# Side-chain replacements in a minibinder for a DUF5615 protein

The target is a DUF5615 domain-containing protein from a Verrucomicrobiota bacterium, and the sequence here may be just one domain of it.

Target sequence: MNLLDEQMRADQRELLRRWGIPVRQIGRDIAPSGIQDAEIIPFLHTLKRPTLFTHDEGFFDADFAHSHYCLVWLDTRDIEAALYVRRFLKHPRSNTQAKRLGTVARVHPGGVHFWPRHHAALQKIGWSESR

Starting minibinder, 89 residues: SFAASMRMVLKFVRRRYPSHPEEVEEIAEALRRLQELFDELGDREAFTRAMAELVELMAEGRRLEGEEEKRRHLRGFIRVLREQVAALA

A model of the two together, with the target as the first chain:
């Protein structure tokens, strides 16, 4: 399940859907409106293999890594969110739910910085696979 | 580990009920005990059910505006946590 935080722009949500990427938005499609940041991780534990996409830097924390979910901080402009969500979901290192579980990631124009699981070292990859 | 999830629940409770420090400490103790029990148990289904119940309590608490309603909800929160601890102990 691909989740968008409540503040994700509607045009970005609709663009992802137009590209055939199924997404649900917190406060619109799932969970009540006005859910606080402290409620998000407990909520993710109630879902099946979720990946959360958010512009909130506070989720980029190795302590939050857990095998039940994936957390993605979109360190991008709000109007570019859909593009980078698609890039992340298509990247060979993250293109299945199984590959994403346990991961806490920063997605930015230069690539992805991530912890692949709790207590792992931070890894850095570019958007190109030619290496 | 369950620790990050319990920290988030406690963060919500402290933010929501700042005038009730004794009850918040009861919740903090119950959450620490739940963390220990779940870390030992390894039962994903029991863990998911317990988290679903806590998520519902937090959603209900967020919607409350009156101090009497908040106090009743806070006591209910403590009761649910104590029941979860008892069921797993």
């Amino acid at each position: 399940m691909n989740l968008l935080d409540e503040q994700m722009r509607a045009d970005q949500r609709e663009l992802l859907r137009r590209w055939g990427i199924p997404v649900r938005q917190i406060g619109r499609d799932i969970a009540p409106s006005g859910i606080q940041d402290a409620e998000i991780i407990p909520f993710l534990h109630t879902l099946k293999r979720p990946t959360l996409f958010t512009h909130d830097e506070g989720f980029f924390d190795a302590d939050f890594a857990h095998s039940h979910y994936c957390l993605v901080w979109l360190d991008t402009r709000d109007i570019e969110a859909a593009l980078y969500v698609r890039r992340f979901l298509k990247h060979p290192r993250s293109n299945t739910q199984a590959k994403r579980l346990g991961t806490v990631a920063r997605v930015h124009p230069g690539g992805v910085h991530f912890w692949p699981r709790h207590h792992a070292a931070l890894q850095k990859i570019g958007w190109s696979e030619s290496r | 580990s369950f620790a990050a999830s319990m920290r988030m629940v406690l963060k919500f409770v402290r933010r929501r009920y700042p005038s009730h420090p004794e009850e918040v400490e009861e919740i903090a103790e119950a959450l620490r005990r739940l963390q220990e029990l779940f870390d030992e148990l390894g039962d994903r289904e029991a863990f998911t059910r317990a988290m679903a119940e806590l998520v519902e309590l937090m959603a209900e608490g967020r919607r409350l505006e009156g101090e009497e309603e908040k106090r009743r909800h806070l006591r209910g929160f403590i009761r649910v946590l104590r029941e979860q601890v008892a069921a797993l102990a």

The site on the target includes a helical stretch (D37, A38, E39, I41, P42, F43, H45 and T46) and the preceding loop, P32 to Q36. It also takes in helical D63 and F64 and loop residues H66, H68 and Y69. The binder faces this surface with helices 1 and 3.

All structures and binding effects described here are predicted by computation, and none is measured. Each variant is compared with the current lead, which at first is the starting design.

## K11L and M58R

Problem: What follows from K11L in binder helix 1 together with M58R in helix 3?

Solution: The pair is expected to hurt badly. In the current lead, binder K11 forms a salt bridge with target D37 and touches target A38, while binder M58 rests on target E39 and P42. The variant cannot be placed reliably. Leucine cannot keep the salt bridge and arginine brings charge to a packing position, so either could be responsible.

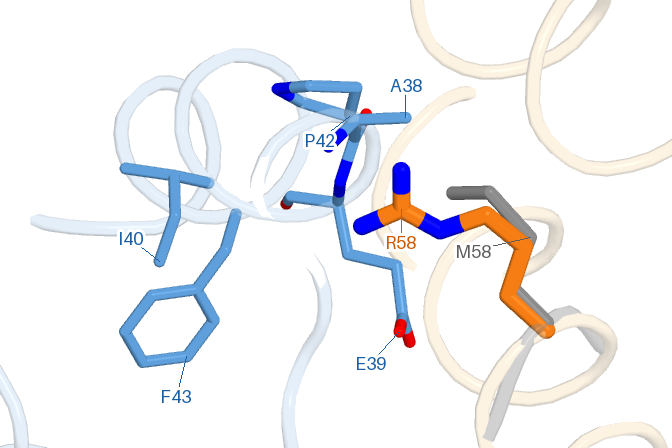
M58R near target E39 and P42, with the variant laid onto the earlier pose, the old side chain gray, the new one orange and target residues blue. In every panel, a dashed line is a polar contact in that particular model; the text counts only contacts that most of the models share.

## R44M

Problem: How does R44M, in binder helix 3, fare?

Solution: It is disfavored by the calculation. Binder R44 lies against target H68 and hydrogen-bonds to it. The variant's pose is uncertain, but methionine is a poor hydrogen-bond partner, which may explain the setback.

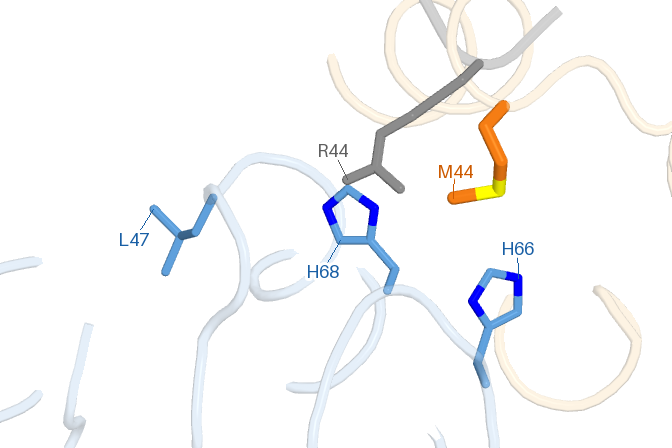
R44M beside target L47, H66 and H68.

## A4E and A52S

Problem: What does combining A4E in binder helix 1 with A52S in helix 3 do?

Solution: The combination is computed to be very unfavorable. Binder A4 sits against target F64, and binder A52 only grazes target T46. No dependable pose emerges afterward. A charged glutamate may suit the aromatic ring poorly, although neither replacement is tested alone.

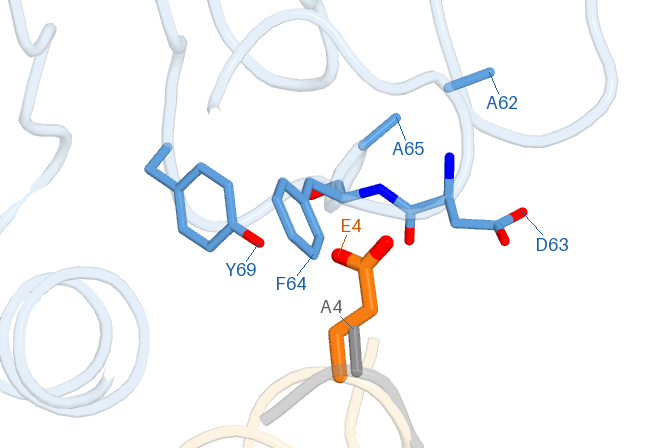
A4E, superimposed on the earlier pose, near target D63, F64 and Y69.

## F2Y

Problem: Does F2Y, in the loop at the binder's N-terminus, make a difference?

Solution: It is expected to help greatly, and the variant becomes the current lead. Binder F2 has no consistent contact with the target, whereas Y2 lies against target H45, H66 and H68. Tyrosine keeps the ring and adds a hydroxyl, plausibly a better match for histidines, which are both aromatic and polar.

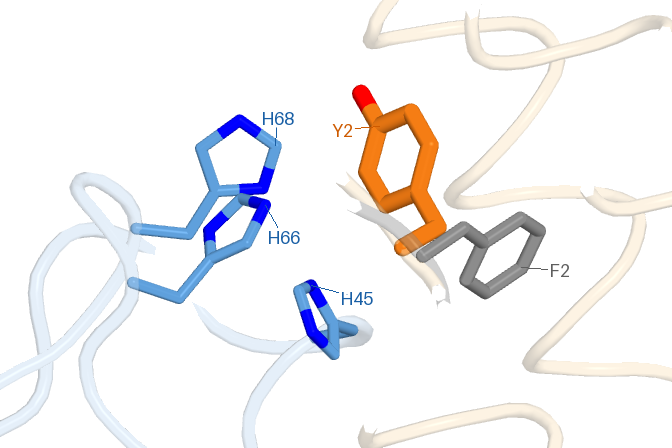
F2Y with target H45, H66 and H68.

## M8I

Problem: What is the effect of M8I in binder helix 1?

Solution: The calculation strongly disfavors it. Binder M8 fits among target A38, I41, P42 and F64, and the isoleucine variant has no well-defined placement. Isoleucine is also hydrophobic, but its shorter, branched shape may not span this patch.

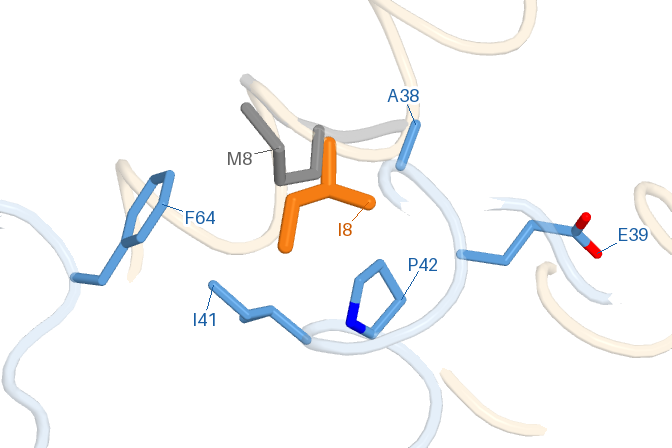
M8I, overlaid on the earlier pose, among target A38, I41, P42 and F64.

## F12Q

Problem: How does the design respond to F12Q in binder helix 1?

Solution: This replacement is predicted to be very harmful. Binder F12 leans on target E39, and with glutamine the binding mode becomes uncertain. The ring probably covers the carbon portion of the glutamate in a way that a smaller, polar side chain cannot.

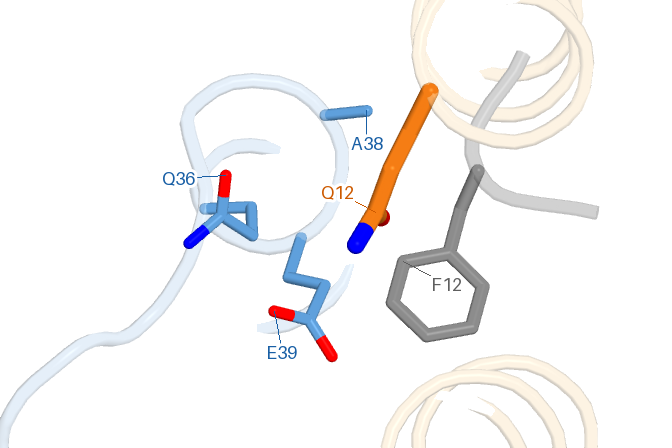
F12Q near target Q36, A38 and E39.

## M8F

Problem: What happens when M8F puts a ring into binder helix 1?

Solution: It is expected to hurt severely. Methionine's fit against target A38, I41, P42 and F64 gives way to an unreliable pose. Taken with M8I, this suggests that the patch needs a flexible, unbranched chain as well as hydrophobicity.

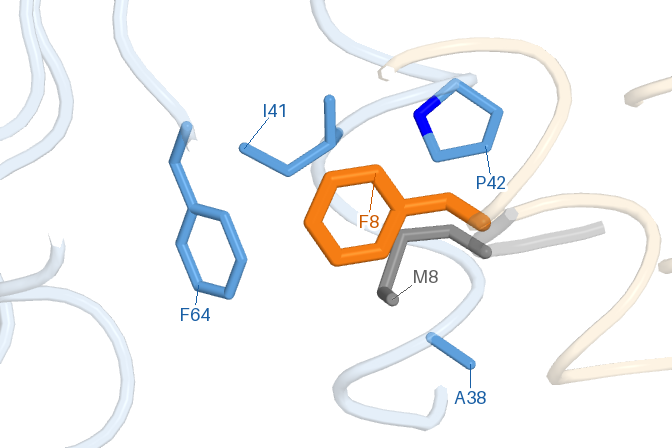
M8F among target A38, I41, P42 and F64.

## M51L and A59R

Problem: How do M51L and A59R, both in binder helix 3, perform together?

Solution: They are computed to be highly unfavorable. Binder M51 contacts target P42 and H45, while binder A59 just brushes target E39. The variant has no trustworthy pose. Leucine's branching or arginine's bulk could be the cause, and the pair cannot distinguish them.

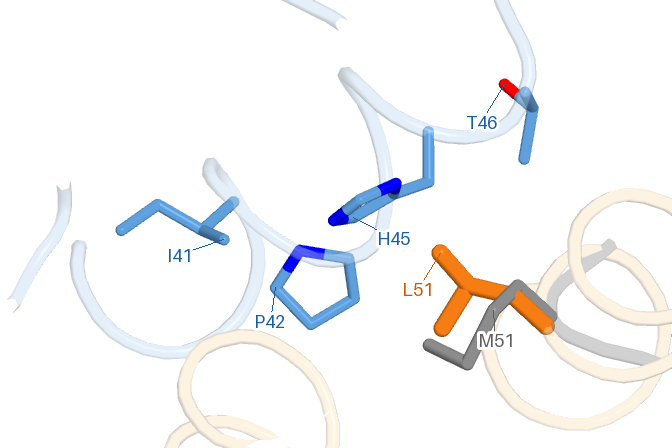
M51L, laid onto the earlier pose, near target P42, H45 and T46.

## R44K and R62Y

Problem: What comes of replacing two arginines in binder helix 3, with R44K and R62Y?

Solution: The pair is strongly disfavored by the calculation. Binder R44 hydrogen-bonds to target H68. Binder R62 lies along target G34, Q36 and E39, forming a salt bridge with the last. The new contacts are unresolved. Tyrosine cannot supply that bridge, but lysine's shorter reach may also matter.

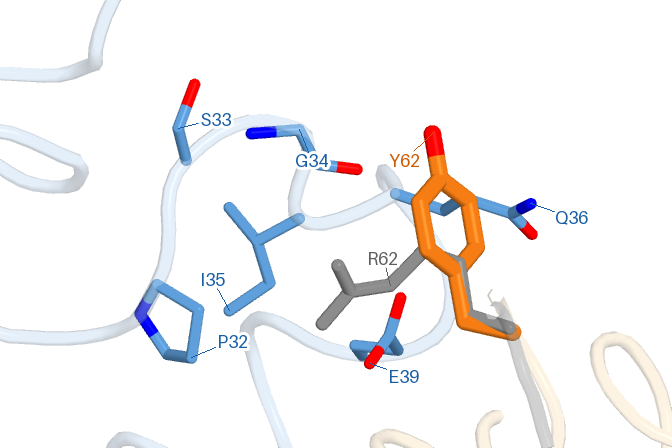
R62Y, superimposed on the earlier pose, beside target G34, Q36 and E39.

## R62Q

Problem: What does R62Q in binder helix 3 do by itself?

Solution: It is predicted to be very harmful. The arginine's packing and salt bridge to target E39 are exchanged for an uncertain pose. Glutamine is polar but shorter and neutral, so this position appears to need charge, length or both.

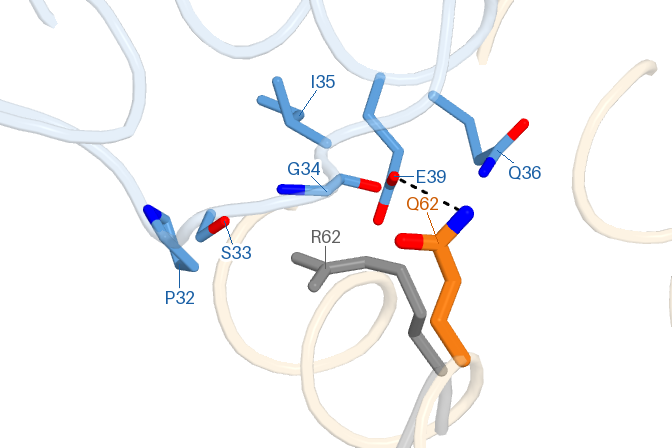
R62Q beside target G34, Q36 and E39.

## R15M

Problem: How does R15M in binder helix 1 compare with the current lead?

Solution: It is computed to be far less favorable. Binder R15 forms a salt bridge with target D37, while M15 merely skims target Q36. Binder K11 also loses its bridge to target D37, and binder R62 its packing against target E39. R15 may therefore help hold this whole end of the interface in position.

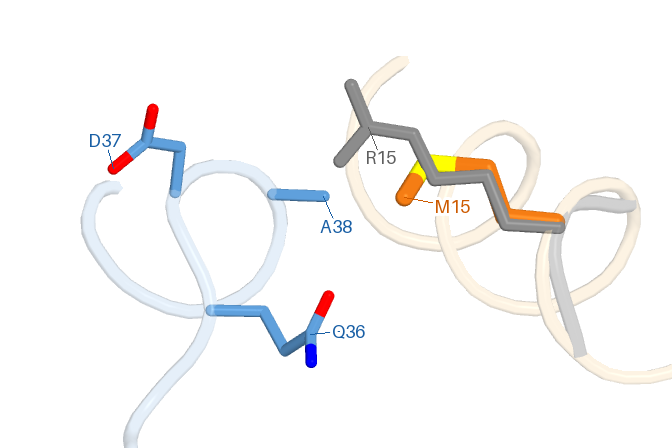
R15M near target Q36, D37 and A38.

## S5A

Problem: What follows when S5A removes a hydroxyl from binder helix 1?

Solution: The replacement is favored by the calculation and joins F2Y in the current lead. Binder S5 hydrogen-bonds to target H45, whereas A5 only lightly touches target I41, P42 and H45. These contacts do not explain the gain. Alanine's preference for helices, or its easier burial, might contribute.

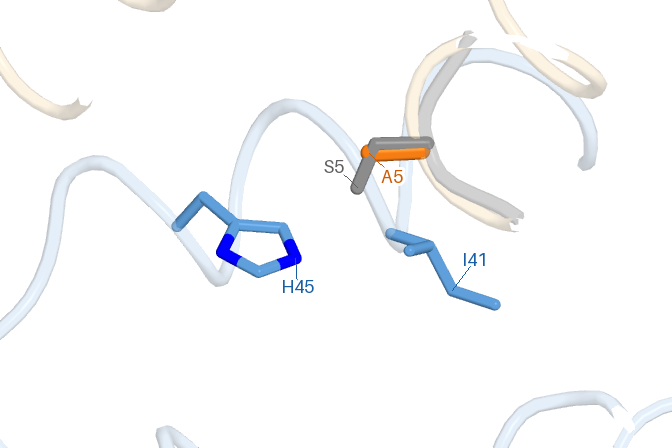
S5A next to target I41 and H45.

## F12G and M51N

Problem: What results from F12G in binder helix 1 plus M51N in helix 3?

Solution: Together they are expected to hurt greatly. Binder F12 covers target E39, binder M51 meets target P42 and H45, and the variant finds no convincing placement. Both replacements remove nonpolar surface, and glycine can also loosen a helix, so the loss cannot be assigned to either.

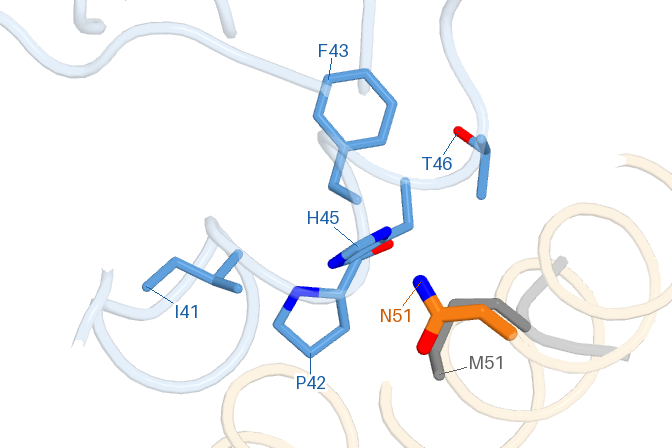
M51N, overlaid on the earlier pose, near target P42, H45 and T46.

## R44D and A52L

Problem: How does binder helix 3 fare with both R44D and A52L?

Solution: The pair is predicted to be helpful, and both enter the current lead. Beforehand, binder R44 rests on target H68 and hydrogen-bonds to the backbone of target L47. Binder D44 keeps the H68 contact and makes its hydrogen bond there. Binder L52 presses against target T46, which alanine hardly reaches.

Elsewhere, binder S1 loses a backbone hydrogen bond to target H66, and binder Y2 leaves target H68. The new contacts apparently outweigh these losses, though neither replacement can be credited separately.

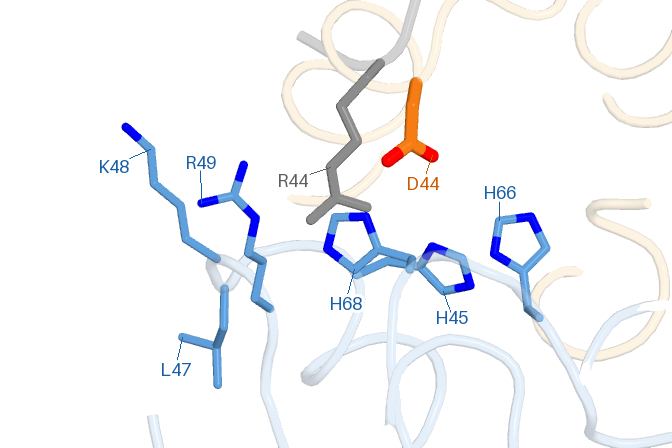
R44D near target L47, H66 and H68.

## M51R

Problem: What is the effect of M51R in binder helix 3?

Solution: The calculation disfavors it heavily. Binder M51 now spans target P42, H45 and T46, while the arginine variant lacks a reliable pose. A longer, charged side chain is probably hard to accommodate in this close packing.

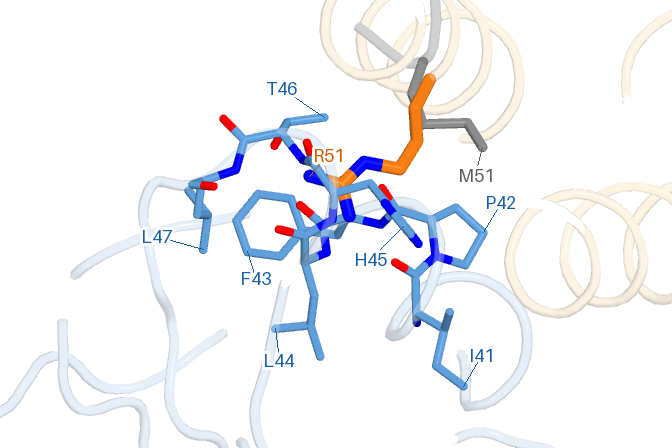
M51R, laid onto the earlier pose, against target P42, H45 and T46.

## D44E

Problem: Does lengthening the side chain with D44E, in binder helix 3, matter?

Solution: It is predicted to be harmless but brings no clear gain, so the current lead keeps D44. Both acids touch target H68 and hydrogen-bond to it, suggesting that this interaction matters more than exact length.

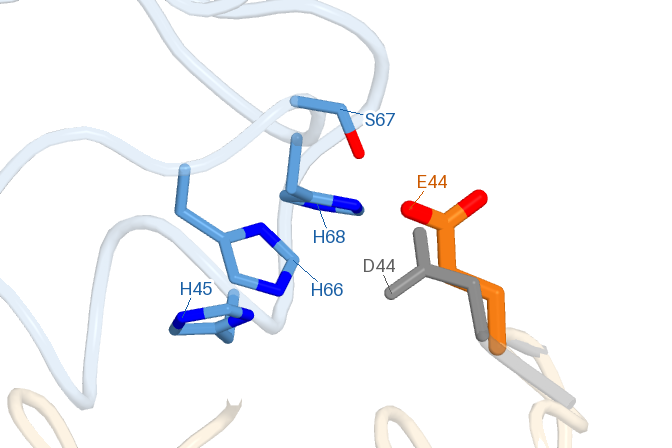
D44E beside target H66, S67 and H68.

## M51Y

Problem: How does an aromatic replacement, M51Y, fare in binder helix 3?

Solution: It is computed to be very unfavorable. Methionine nestles against target P42, H45 and T46, but the tyrosine variant cannot be positioned with confidence. A rigid ring may not follow that surface as a slender, flexible chain does.

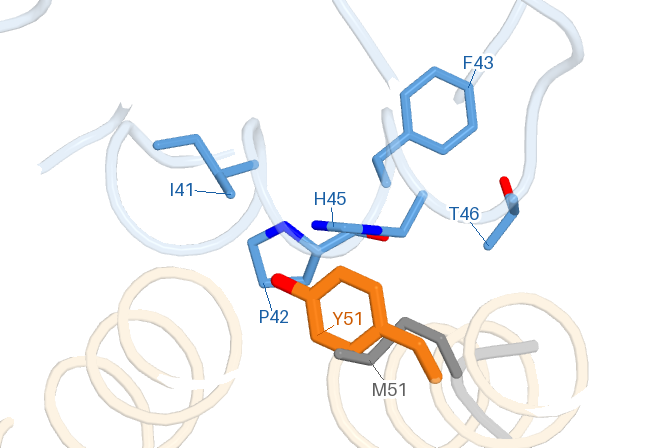
M51Y, superimposed on the earlier pose, near target P42, H45 and T46.

## The resulting design

The best design carries F2Y, S5A, R44D and A52L. The calculation strongly favors it over the start and models its interface with confidence.

Final sequence: SYAAAMRMVLKFVRRRYPSHPEEVEEIAEALRRLQELFDELGDDEAFTRAMLELVELMAEGRRLEGEEEKRRHLRGFIRVLREQVAALA

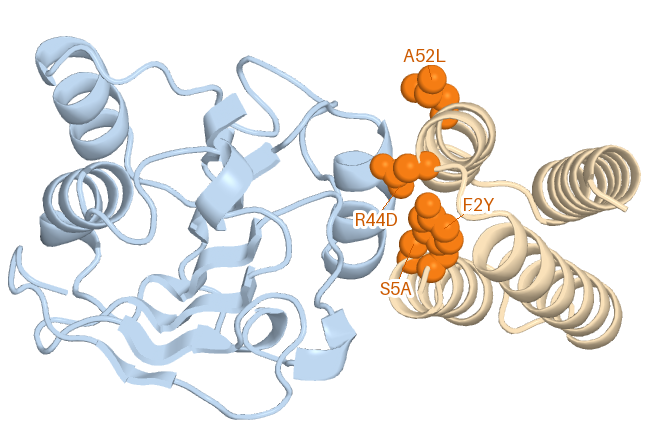
The whole final complex, with the target pale blue, the binder pale orange and side chains that differ from the start as orange spheres.

## What this target wants from a binder

The predictions favor a nonpolar center built on flexible methionines: binder M8 against target A38, I41, P42 and F64, and binder M51 against target P42, H45 and T46. Binder A4, V9, F12, F47, V55 and M58 supply the surrounding packing, and alanine is preferred to serine at binder position 5.

At the acidic end of the site, they favor long, positive side chains, with binder K11 and R15 pairing with target D37, and binder R62 with target E39. Near the target's histidines, they favor tyrosine at binder position 2 and a hydrogen-bond partner for target H68 at binder position 44, where aspartate and glutamate do about equally well. Binder L52 adds packing on target T46, though its predicted benefit is seen only together with R44D.

The predictions argue against branched or aromatic replacements for binder M8, charged or aromatic ones for M51, glutamine in place of F12, methionine at position 44, and neutral replacements for R15 or R62.